Substitutions in a nanobody modelled against an N-acetylmuramoyl-L-alanine amidase

The target was an N-acetylmuramoyl-L-alanine amidase from Verrucomicrobiota.

Target sequence: MNPPTIIINEDHWIAGVQRDPIATSREMPVRRCVVNHFTGGATGTSSIGAMRQCGVSAHVVIDRDGTITQCVPFNRAAAHAGVSRWRDPKTGTLYTFGNTFAIGIEIANAGSDPGALTWARKQPGFASIRARHANGGAVLEWECFPAAQIEAVTALNEALVQRYNLDDVTGHDCIAAERKDDPGPAFPMQAIREACGFSGLPEVHRA

Starting nanobody (numbered sequentially, not by an antibody scheme): EVQLVESGGGVVQPGGSLRLSCVASRIKSRLSSRAWYRQTPGNQRDWLATILDNNNIAYADSVKGRFTVSRDNAKNTVYLQMNSLRPEDTALYYCRDVFFSYWGQGTLVTVSS

Modelled complex:
């Protein structure tokens, strides 16, 4: 079974996927990396609604069944990363404020919130692990990412890295390790990075 | 930058009631997932309740039936109504925005005779 083919058009929208635009105010003329997130909410649709109402955004939201919805074209900044630090492994340059250079993917997943997990447990295909986050803290329950979702996330990360010659694939918990825990210990970061041609795990930054 | 401010804590006798508020500043976060926790000295924070971004609500067994979460969209506020308070409910109560992963500074509830 081959992963879906993802084609990114000249207008910086993915061909043939759902669109649910969220207004943006800034161009992002240079894209340097992907930042993966979990939502901590219920569905992709409900989390898009929450982002719009909160005045934040992501470029893409991926639901548990692998459905891809694009909210922001990749040439515009989305408000997903906030205060953050990231070292470009290609150049060594340290950048701050990831919204200005990073593509944000929000992945529908409860994370470790007990209330979100209570809801998620009722959904088809639910699985979880107990783990301590690499950044520290207690052993918690974390929702796993279903296979269809991971196939879509992997395919999208690959397509973005190829289309834009990106320098890295990372997570919110790596660029803002002091304040964020997404996409967390259930996310197959190493496998996704290897699929994109990177080795190991991303560099972790306090921010 | 999102700021969460808890209020409504105080001293109350056993069997009493309090309503805590959690206000998010600088954004309208009416639909974001919001959680309540409490903490006693030397212990980890205990989860109490979450209202999800699809309005589903979950409670910890220890407070189910006594505590109720509600939301007021006009005021950008989530409430924790606490009834039938017991001395063991004495704690520092925190609000957390699950989506942003922000914590408030907490509001103290003391239940004593």
């Amino acid at each position: 079974m081959n992963p879906p083919t993802i084609i990114i058009n000249e207008d910086h929208w993915i061909a043939g996927v759902q669109r649910d635009p969220i207004a943006t105010s800034r161009e992002m003329p240079v894209r340097r990396c992907v930042v993966n997130h979990f939502t901590g909410g219920a569905t992709g649709t409900s989390s898009i609604g929450a982002m719009r109402q909160c005045g934040v955004s992501a470029h893409v939201v991926i639901d548990r069944d692998g459905t891809i919805t694009q909210c922001v074209p990749f040439n515009r900044a989305a408000a997903h990363a906030g205060v953050s630090r990231w070292r470009d492994p290609k150049t060594g340059t340290l950048y701050t404020f990831g919204n200005t250079f990073a593509i944000g993917i929000e992945i529908a997943n409860a994370g470790s919130d007990p209330g979100a997990l209570t809801w998620a447990r009722k959904q088809p295909g639910f699985a979880s692990i107990r783990a301590r986050h690499a950044n520290g803290g207690a052993v918690l329950e974390w929702e796993c990412f279903p296979a269809a979702q991971i196939e879509a996330v992997t395919a999208l990360n690959e397509a973005l890295v190829q289309r834009y010659n990106l320098d890295d694939v990372t997570g919110h918990d790596c660029i803002a390790a002091e304040r964020k825990d997404d996409p967390g210990p259930a996310f197959p970061m190493q496998a996704i990075r290897e699929a994109c041609g990177f080795s190991g795990l991303p560099e972790v930054h306090r921010a | 930058e999102v700021q969460l401010v808890e209020s409504g804590g105080g001293v109350v006798q056993p069997g009493g009631s309090l309503r805590l508020s959690c206000v998010a500043s600088r954004i309208k976060s009416r639909l974001s997932s919001r959680a309540w926790y409490r903490q006693t000295p030397g212990n980890q924070r205990d989860w109490l309740a979450t209202i999800l971004d699809n309005n589903n609500i979950a409670y910890a067994d220890s407070v189910k039936g006594r505590f109720t979460v509600s939301r007021d969209n006009a005021k950008n506020t989530v409430y924790l109504q606490m009834n039938s308070l017991r001395p063991e409910d004495t704690a520092l109560y925190y609000c957390r925005d699950v989506f942003f992963s922000y914590w408030g500074q907490g509001t103290l509830v003391t239940v004593s005779s």

All structures and substitution effects were inferred from computed predictions, and none was measured.

(1) The first variant carried S101G in CDR3 of the starting design, which served as the template. S101 had only grazed target R179 and K180. Predicted affinity was essentially unchanged, and the template was kept. Glycine stayed at the fringe of the same residues, while binder F100 lost contact with target C54. The serine side chain apparently contributed little.

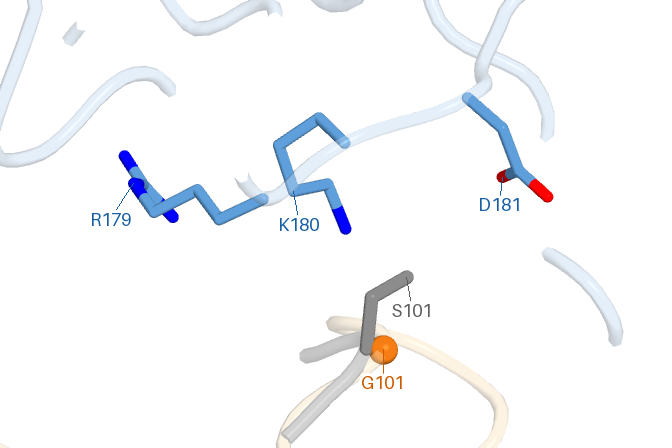
S101G beside target R179, K180 and D181, with the old side chain in gray, the new residue in orange and target residues in blue. In every panel, a dashed line is a polar contact in that particular model; some don't hold up in repeat predictions, and the text doesn't count them.

(2) A58F replaced a CDR2 alanine that lay against G115 and T118 on a target helix. Predicted affinity rose sharply, and this variant became the template. F58 kept both contacts and also reached target W119. The ring probably covered nonpolar surface that a methyl group was too short to bury.

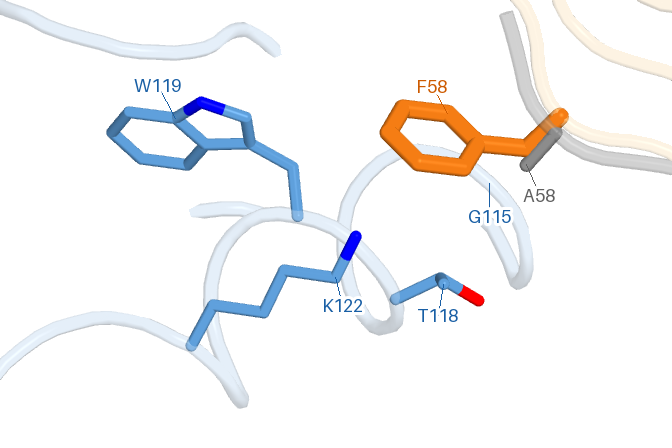
A58F with target G115, T118, W119 and K122.

(3) In CDR1, L31I altered a leucine resting on the helical target residues A50 and Q53. The variant came out behind in the prediction and was dropped. Isoleucine touched the same two residues, so the contacts did not explain the loss. Branching nearer the backbone may have suited the site less well.

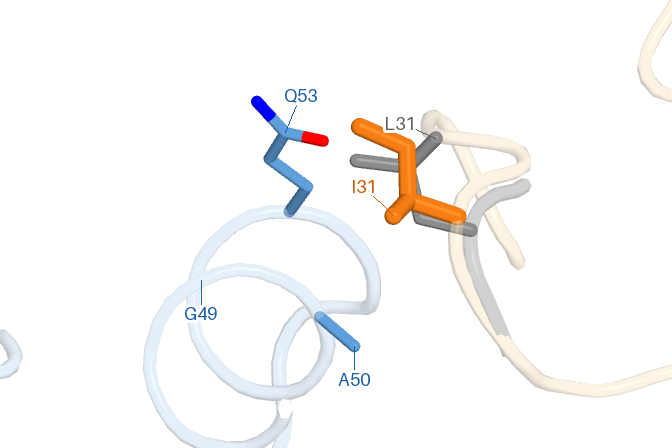
L31I with target G49, A50 and Q53.

(4) L52Y/F100I changed two loops together. L52 in CDR2 had nestled among target G41, A116 and W119, and F100 in CDR3 had touched target V56. The predicted effect was strongly negative, leaving the template in place. The binder could not be positioned reliably, so no new contacts could be assigned, and this variant alone could not separate the two substitutions.

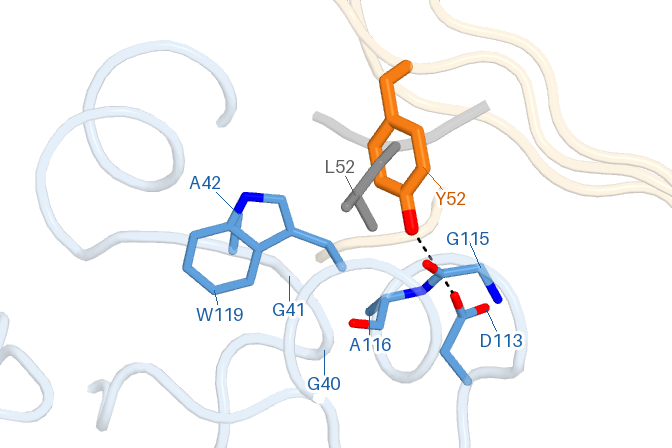
L52Y from the double variant, with target G40 to A42, D113, G115, A116 and W119.

(5) L52Y was then made alone, at the leucine that met target G41, A116 and W119. Predicted affinity was far lower than the template's, and leucine was retained. Again no dependable complex emerged. Tyrosine was thus sufficient for a large loss, plausibly because its long, rigid ring did not fit between the target loop and helix. The separate effect of F100I remained unknown.

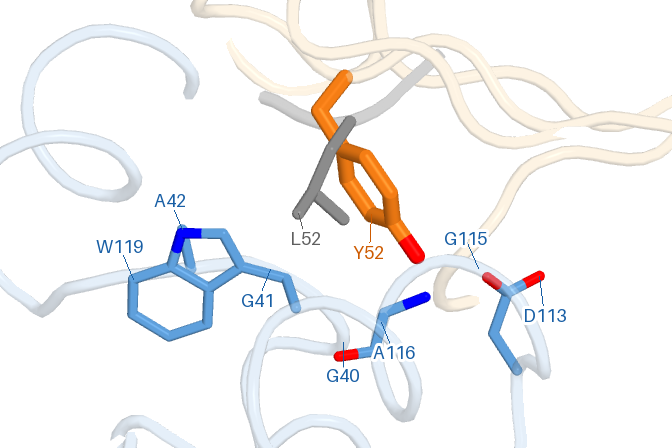
The L52Y variant superimposed on the template complex, with target G40 to A42, D113, G115, A116 and W119.

(6) R30T shortened a CDR1 arginine that made only glancing contact with target Q53 and C54. The calculation favored this variant, which became the template. T30 had no persistent contact of its own, but binder S29 now lay against target Q53 and C54, and binder S33 formed a hydrogen bond to the backbone of target G40. The benefit was probably indirect, arising from how the loop settled on the target.

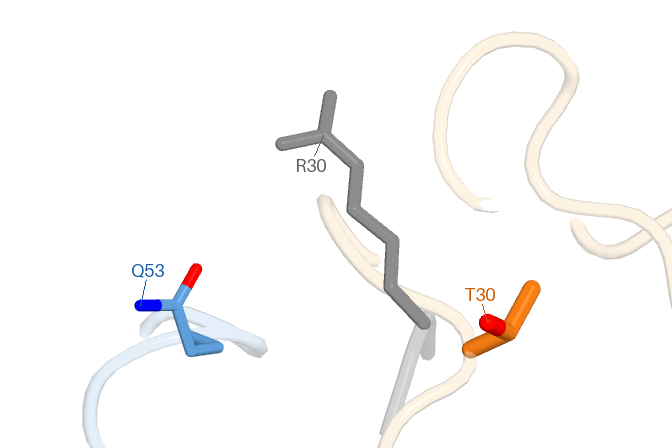
R30T beside target Q53.

(7) T50Y replaced a CDR2 threonine that hydrogen-bonded to target D113 and sat against both it and G115. Predicted affinity fell steeply, and the substitution was discarded. The model gave no trustworthy arrangement of the two proteins. An aromatic ring was likely too large for a position so close to the start of the target helix.

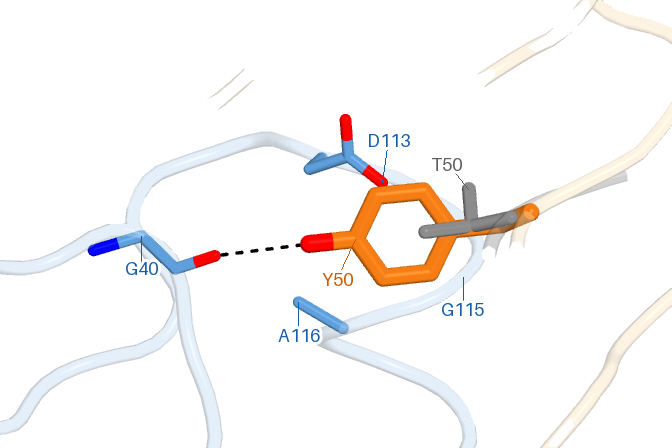
T50Y with target G40, D113, G115 and A116.

(8) S33A/F58W altered the CDR1 serine bonded to the target G40 backbone and the CDR2 phenylalanine covering target G115, T118 and W119. The pair was heavily disfavored by the calculation and was not kept. The binder's placement became uncertain. Loss of the serine hydroxyl, the bulk of tryptophan or both could have been responsible, as neither substitution was tested alone.

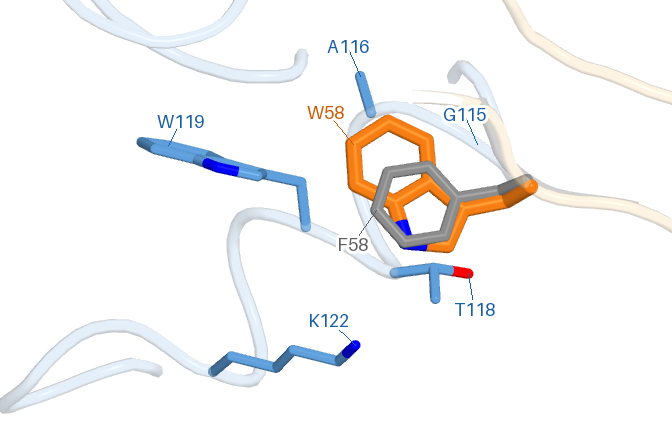
F58W in the double variant, superimposed on the template complex, with target G115, A116, T118, W119 and K122.

(9) F58Y added a hydroxyl to the ring lying on target G115, T118 and W119. The predicted effect was neutral, so F58 stayed. Tyrosine met the same residues, although binder N56 lost its contact with target W119. The ring seemed to supply the useful surface, with little added by the hydroxyl.

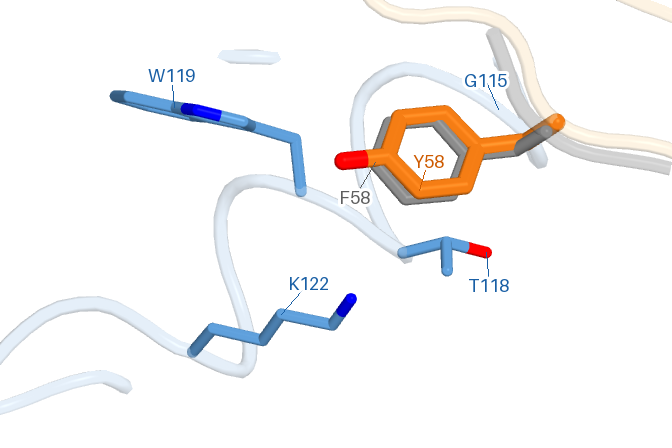
F58Y with target G115, T118, W119 and K122.

(10) T50N put an amide in place of the threonine that bonded to target D113 and touched G115. This variant came out far behind in the prediction and was set aside. N50 still hydrogen-bonded to D113 and touched G115, which binder L52 now also reached, but it no longer packed against D113. In CDR1, S29 and S33 lost their target contacts. A hydrogen bond alone appeared insufficient, and threonine's compact shape may have helped seat the binder.

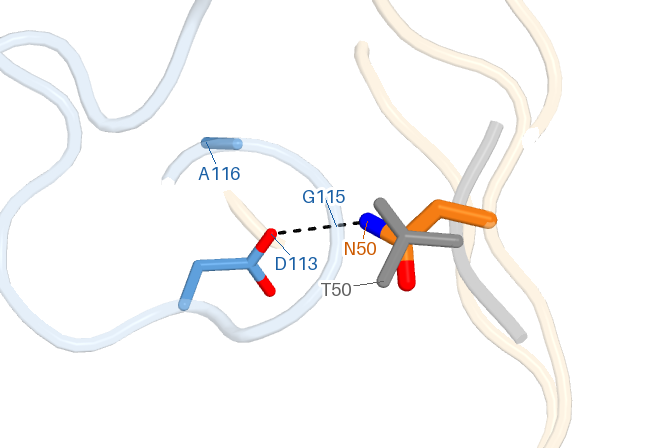
T50N with target D113, G115 and A116.

(11) L31Y/L52R exchanged two leucines, the first adjoining target A50 and Q53 and the second target G41, A116 and W119. Predicted affinity fell by a wide margin, and both leucines were kept. The complex was too uncertain for contacts to be read. A long, charged arginine might have fitted poorly where tyrosine had also been disfavored, but a cost from L31Y could not be excluded.

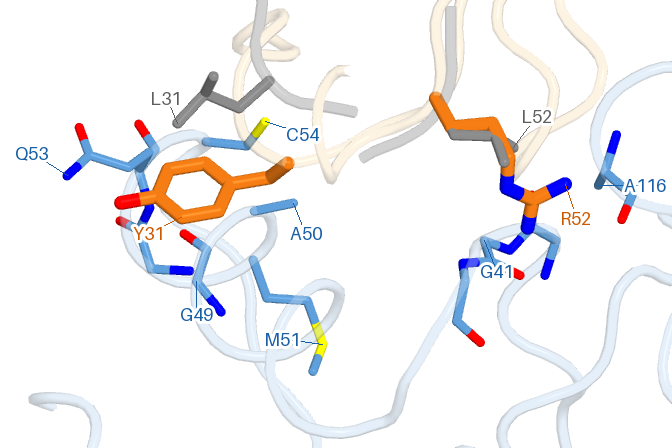
The L31Y/L52R variant superimposed on the template complex, with target G40 to A42, G49 to C54 and A116.

(12) T50D introduced a carboxylate where threonine had contacted target G115 and hydrogen-bonded to D113. The calculation strongly disfavored it, and T50 remained. D50 touched G115 and bonded to its backbone, but brought a negative charge close to that of D113. Binder I27 and L52 gained contacts, while S29, S33 and D53 lost some. Charge repulsion probably contributed, although the large loss with neutral asparagine suggested that shape mattered too.

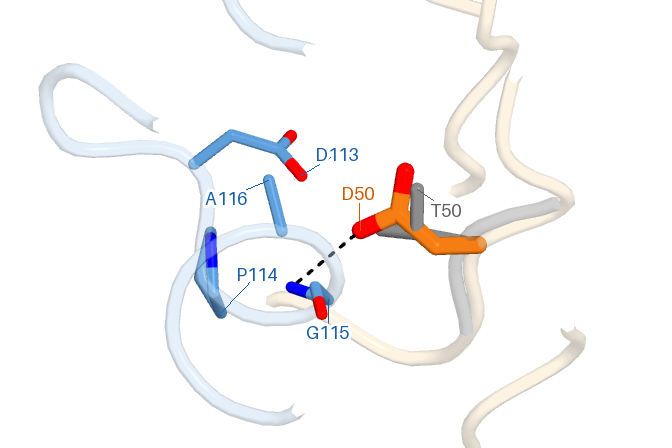
T50D with target D113, P114, G115 and A116.

(13) L31M substituted an unbranched side chain for the leucine on target A50 and Q53. The variant drew level with the template in the prediction and was not adopted. Methionine preserved both contacts, while binder S29 lost touch with target C54. Its flexibility may have let it mimic leucine where isoleucine could not.

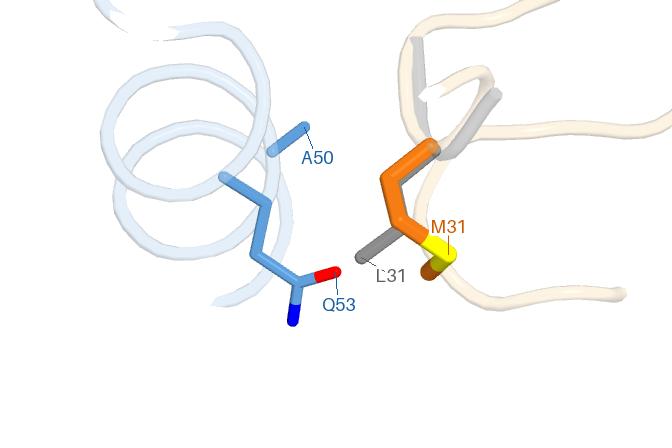
L31M with target A50 and Q53.

(14) V98L/S101Q lengthened two CDR3 side chains. V98 had rested on target G40 and D113, and in this template S101 touched and hydrogen-bonded to target K180. Predicted affinity was higher, and the variant became the template. L98 retained valine's partners. Q101 lay along K180 without that bond, instead forming hydrogen bonds to the target D181 backbone and to D182. In addition, binder framework residue Y37 gained a hydrogen bond to target D113, and binder R96 formed a salt bridge with target D181. Glutamine's reach into this charged loop and fuller packing by leucine were both plausible causes, but neither was isolated.

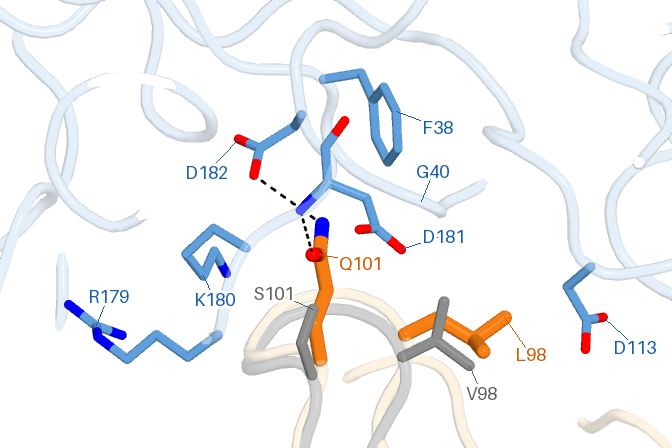
V98L/S101Q with target F38, G40, D113 and R179 to D182.

(15) F58M exchanged the ring on target G115, T118 and W119 for a flexible, nonpolar chain. Predicted affinity held steady, and the template was retained. M58 reached the same helix residues. Binder L52 gained contact with target A42, while binder T50 no longer packed against target D113 and the R96 salt bridge disappeared. Position 58 therefore seemed to need nonpolar reach more than aromaticity.

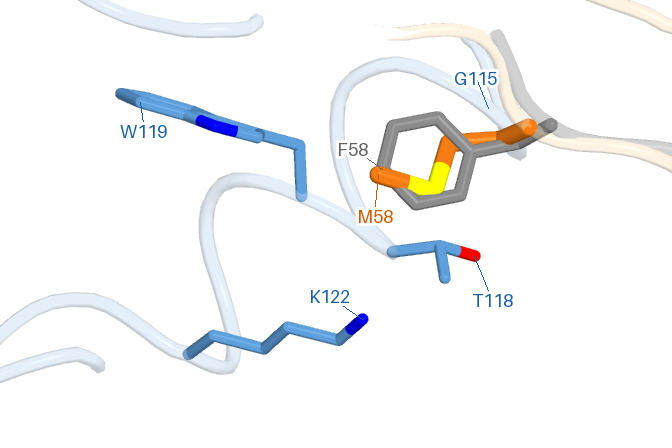
F58M with target G115, T118, W119 and K122.

(16) S29A removed the hydroxyl from a CDR1 serine lying against target Q53 and C54. The calculation showed no clear preference, and serine was kept. Alanine only skimmed those residues, which suggested that close contact at position 29 was dispensable.

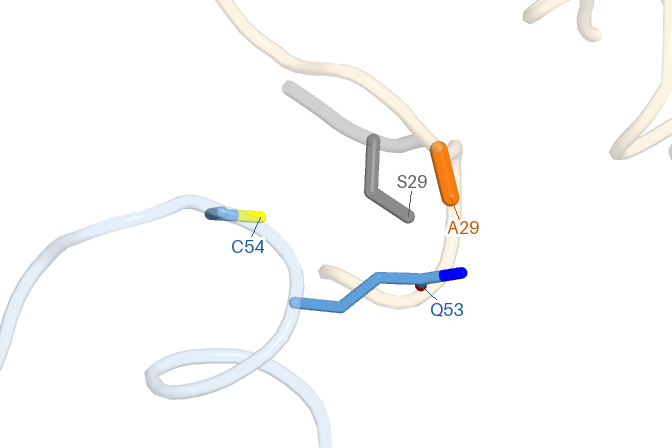
S29A with target Q53 and C54.

The best design overall was variant 14, which carried R30T/A58F/V98L/S101Q. Its predicted affinity was far higher than that of the starting design, and its interface was modelled with confidence.

Final sequence: EVQLVESGGGVVQPGGSLRLSCVASRIKSTLSSRAWYRQTPGNQRDWLATILDNNNIFYADSVKGRFTVSRDNAKNTVYLQMNSLRPEDTALYYCRDLFFQYWGQGTLVTVSS

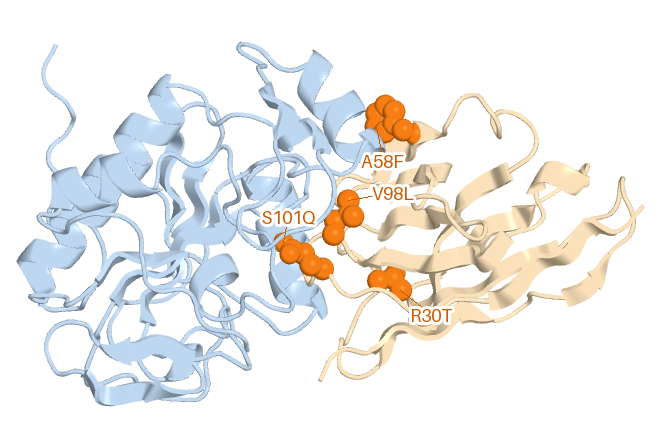
The final complex, with the target in pale blue, the binder in pale orange and side chains that differ from the start as orange spheres.

Taken together, the predictions favored a binder whose CDR2 fitted closely against target residues D113 to W119 and the loop around G41. Binder position 58 called for a largely nonpolar side chain long enough to reach target W119, with phenylalanine, tyrosine and methionine performing alike. Position 50 favored compact threonine, hydrogen-bonded to target D113, and position 52 favored leucine. Binder W47, D53 and F99 also contacted the target in both the starting and final designs, but were never varied.

In CDR1, the calculation preferred threonine to arginine at position 30, and leucine or methionine at position 31 against target A50 and Q53. In CDR3, it favored L98 and Q101 as a pair, combining nonpolar contact near target G40 with hydrogen bonds to target D181 and D182. The predictions argued against tyrosine, asparagine or aspartate at position 50, tyrosine at position 52 and, less strongly, isoleucine at position 31. S33A/F58W and L31Y/L52R were also strongly disfavored, though only tested as pairs.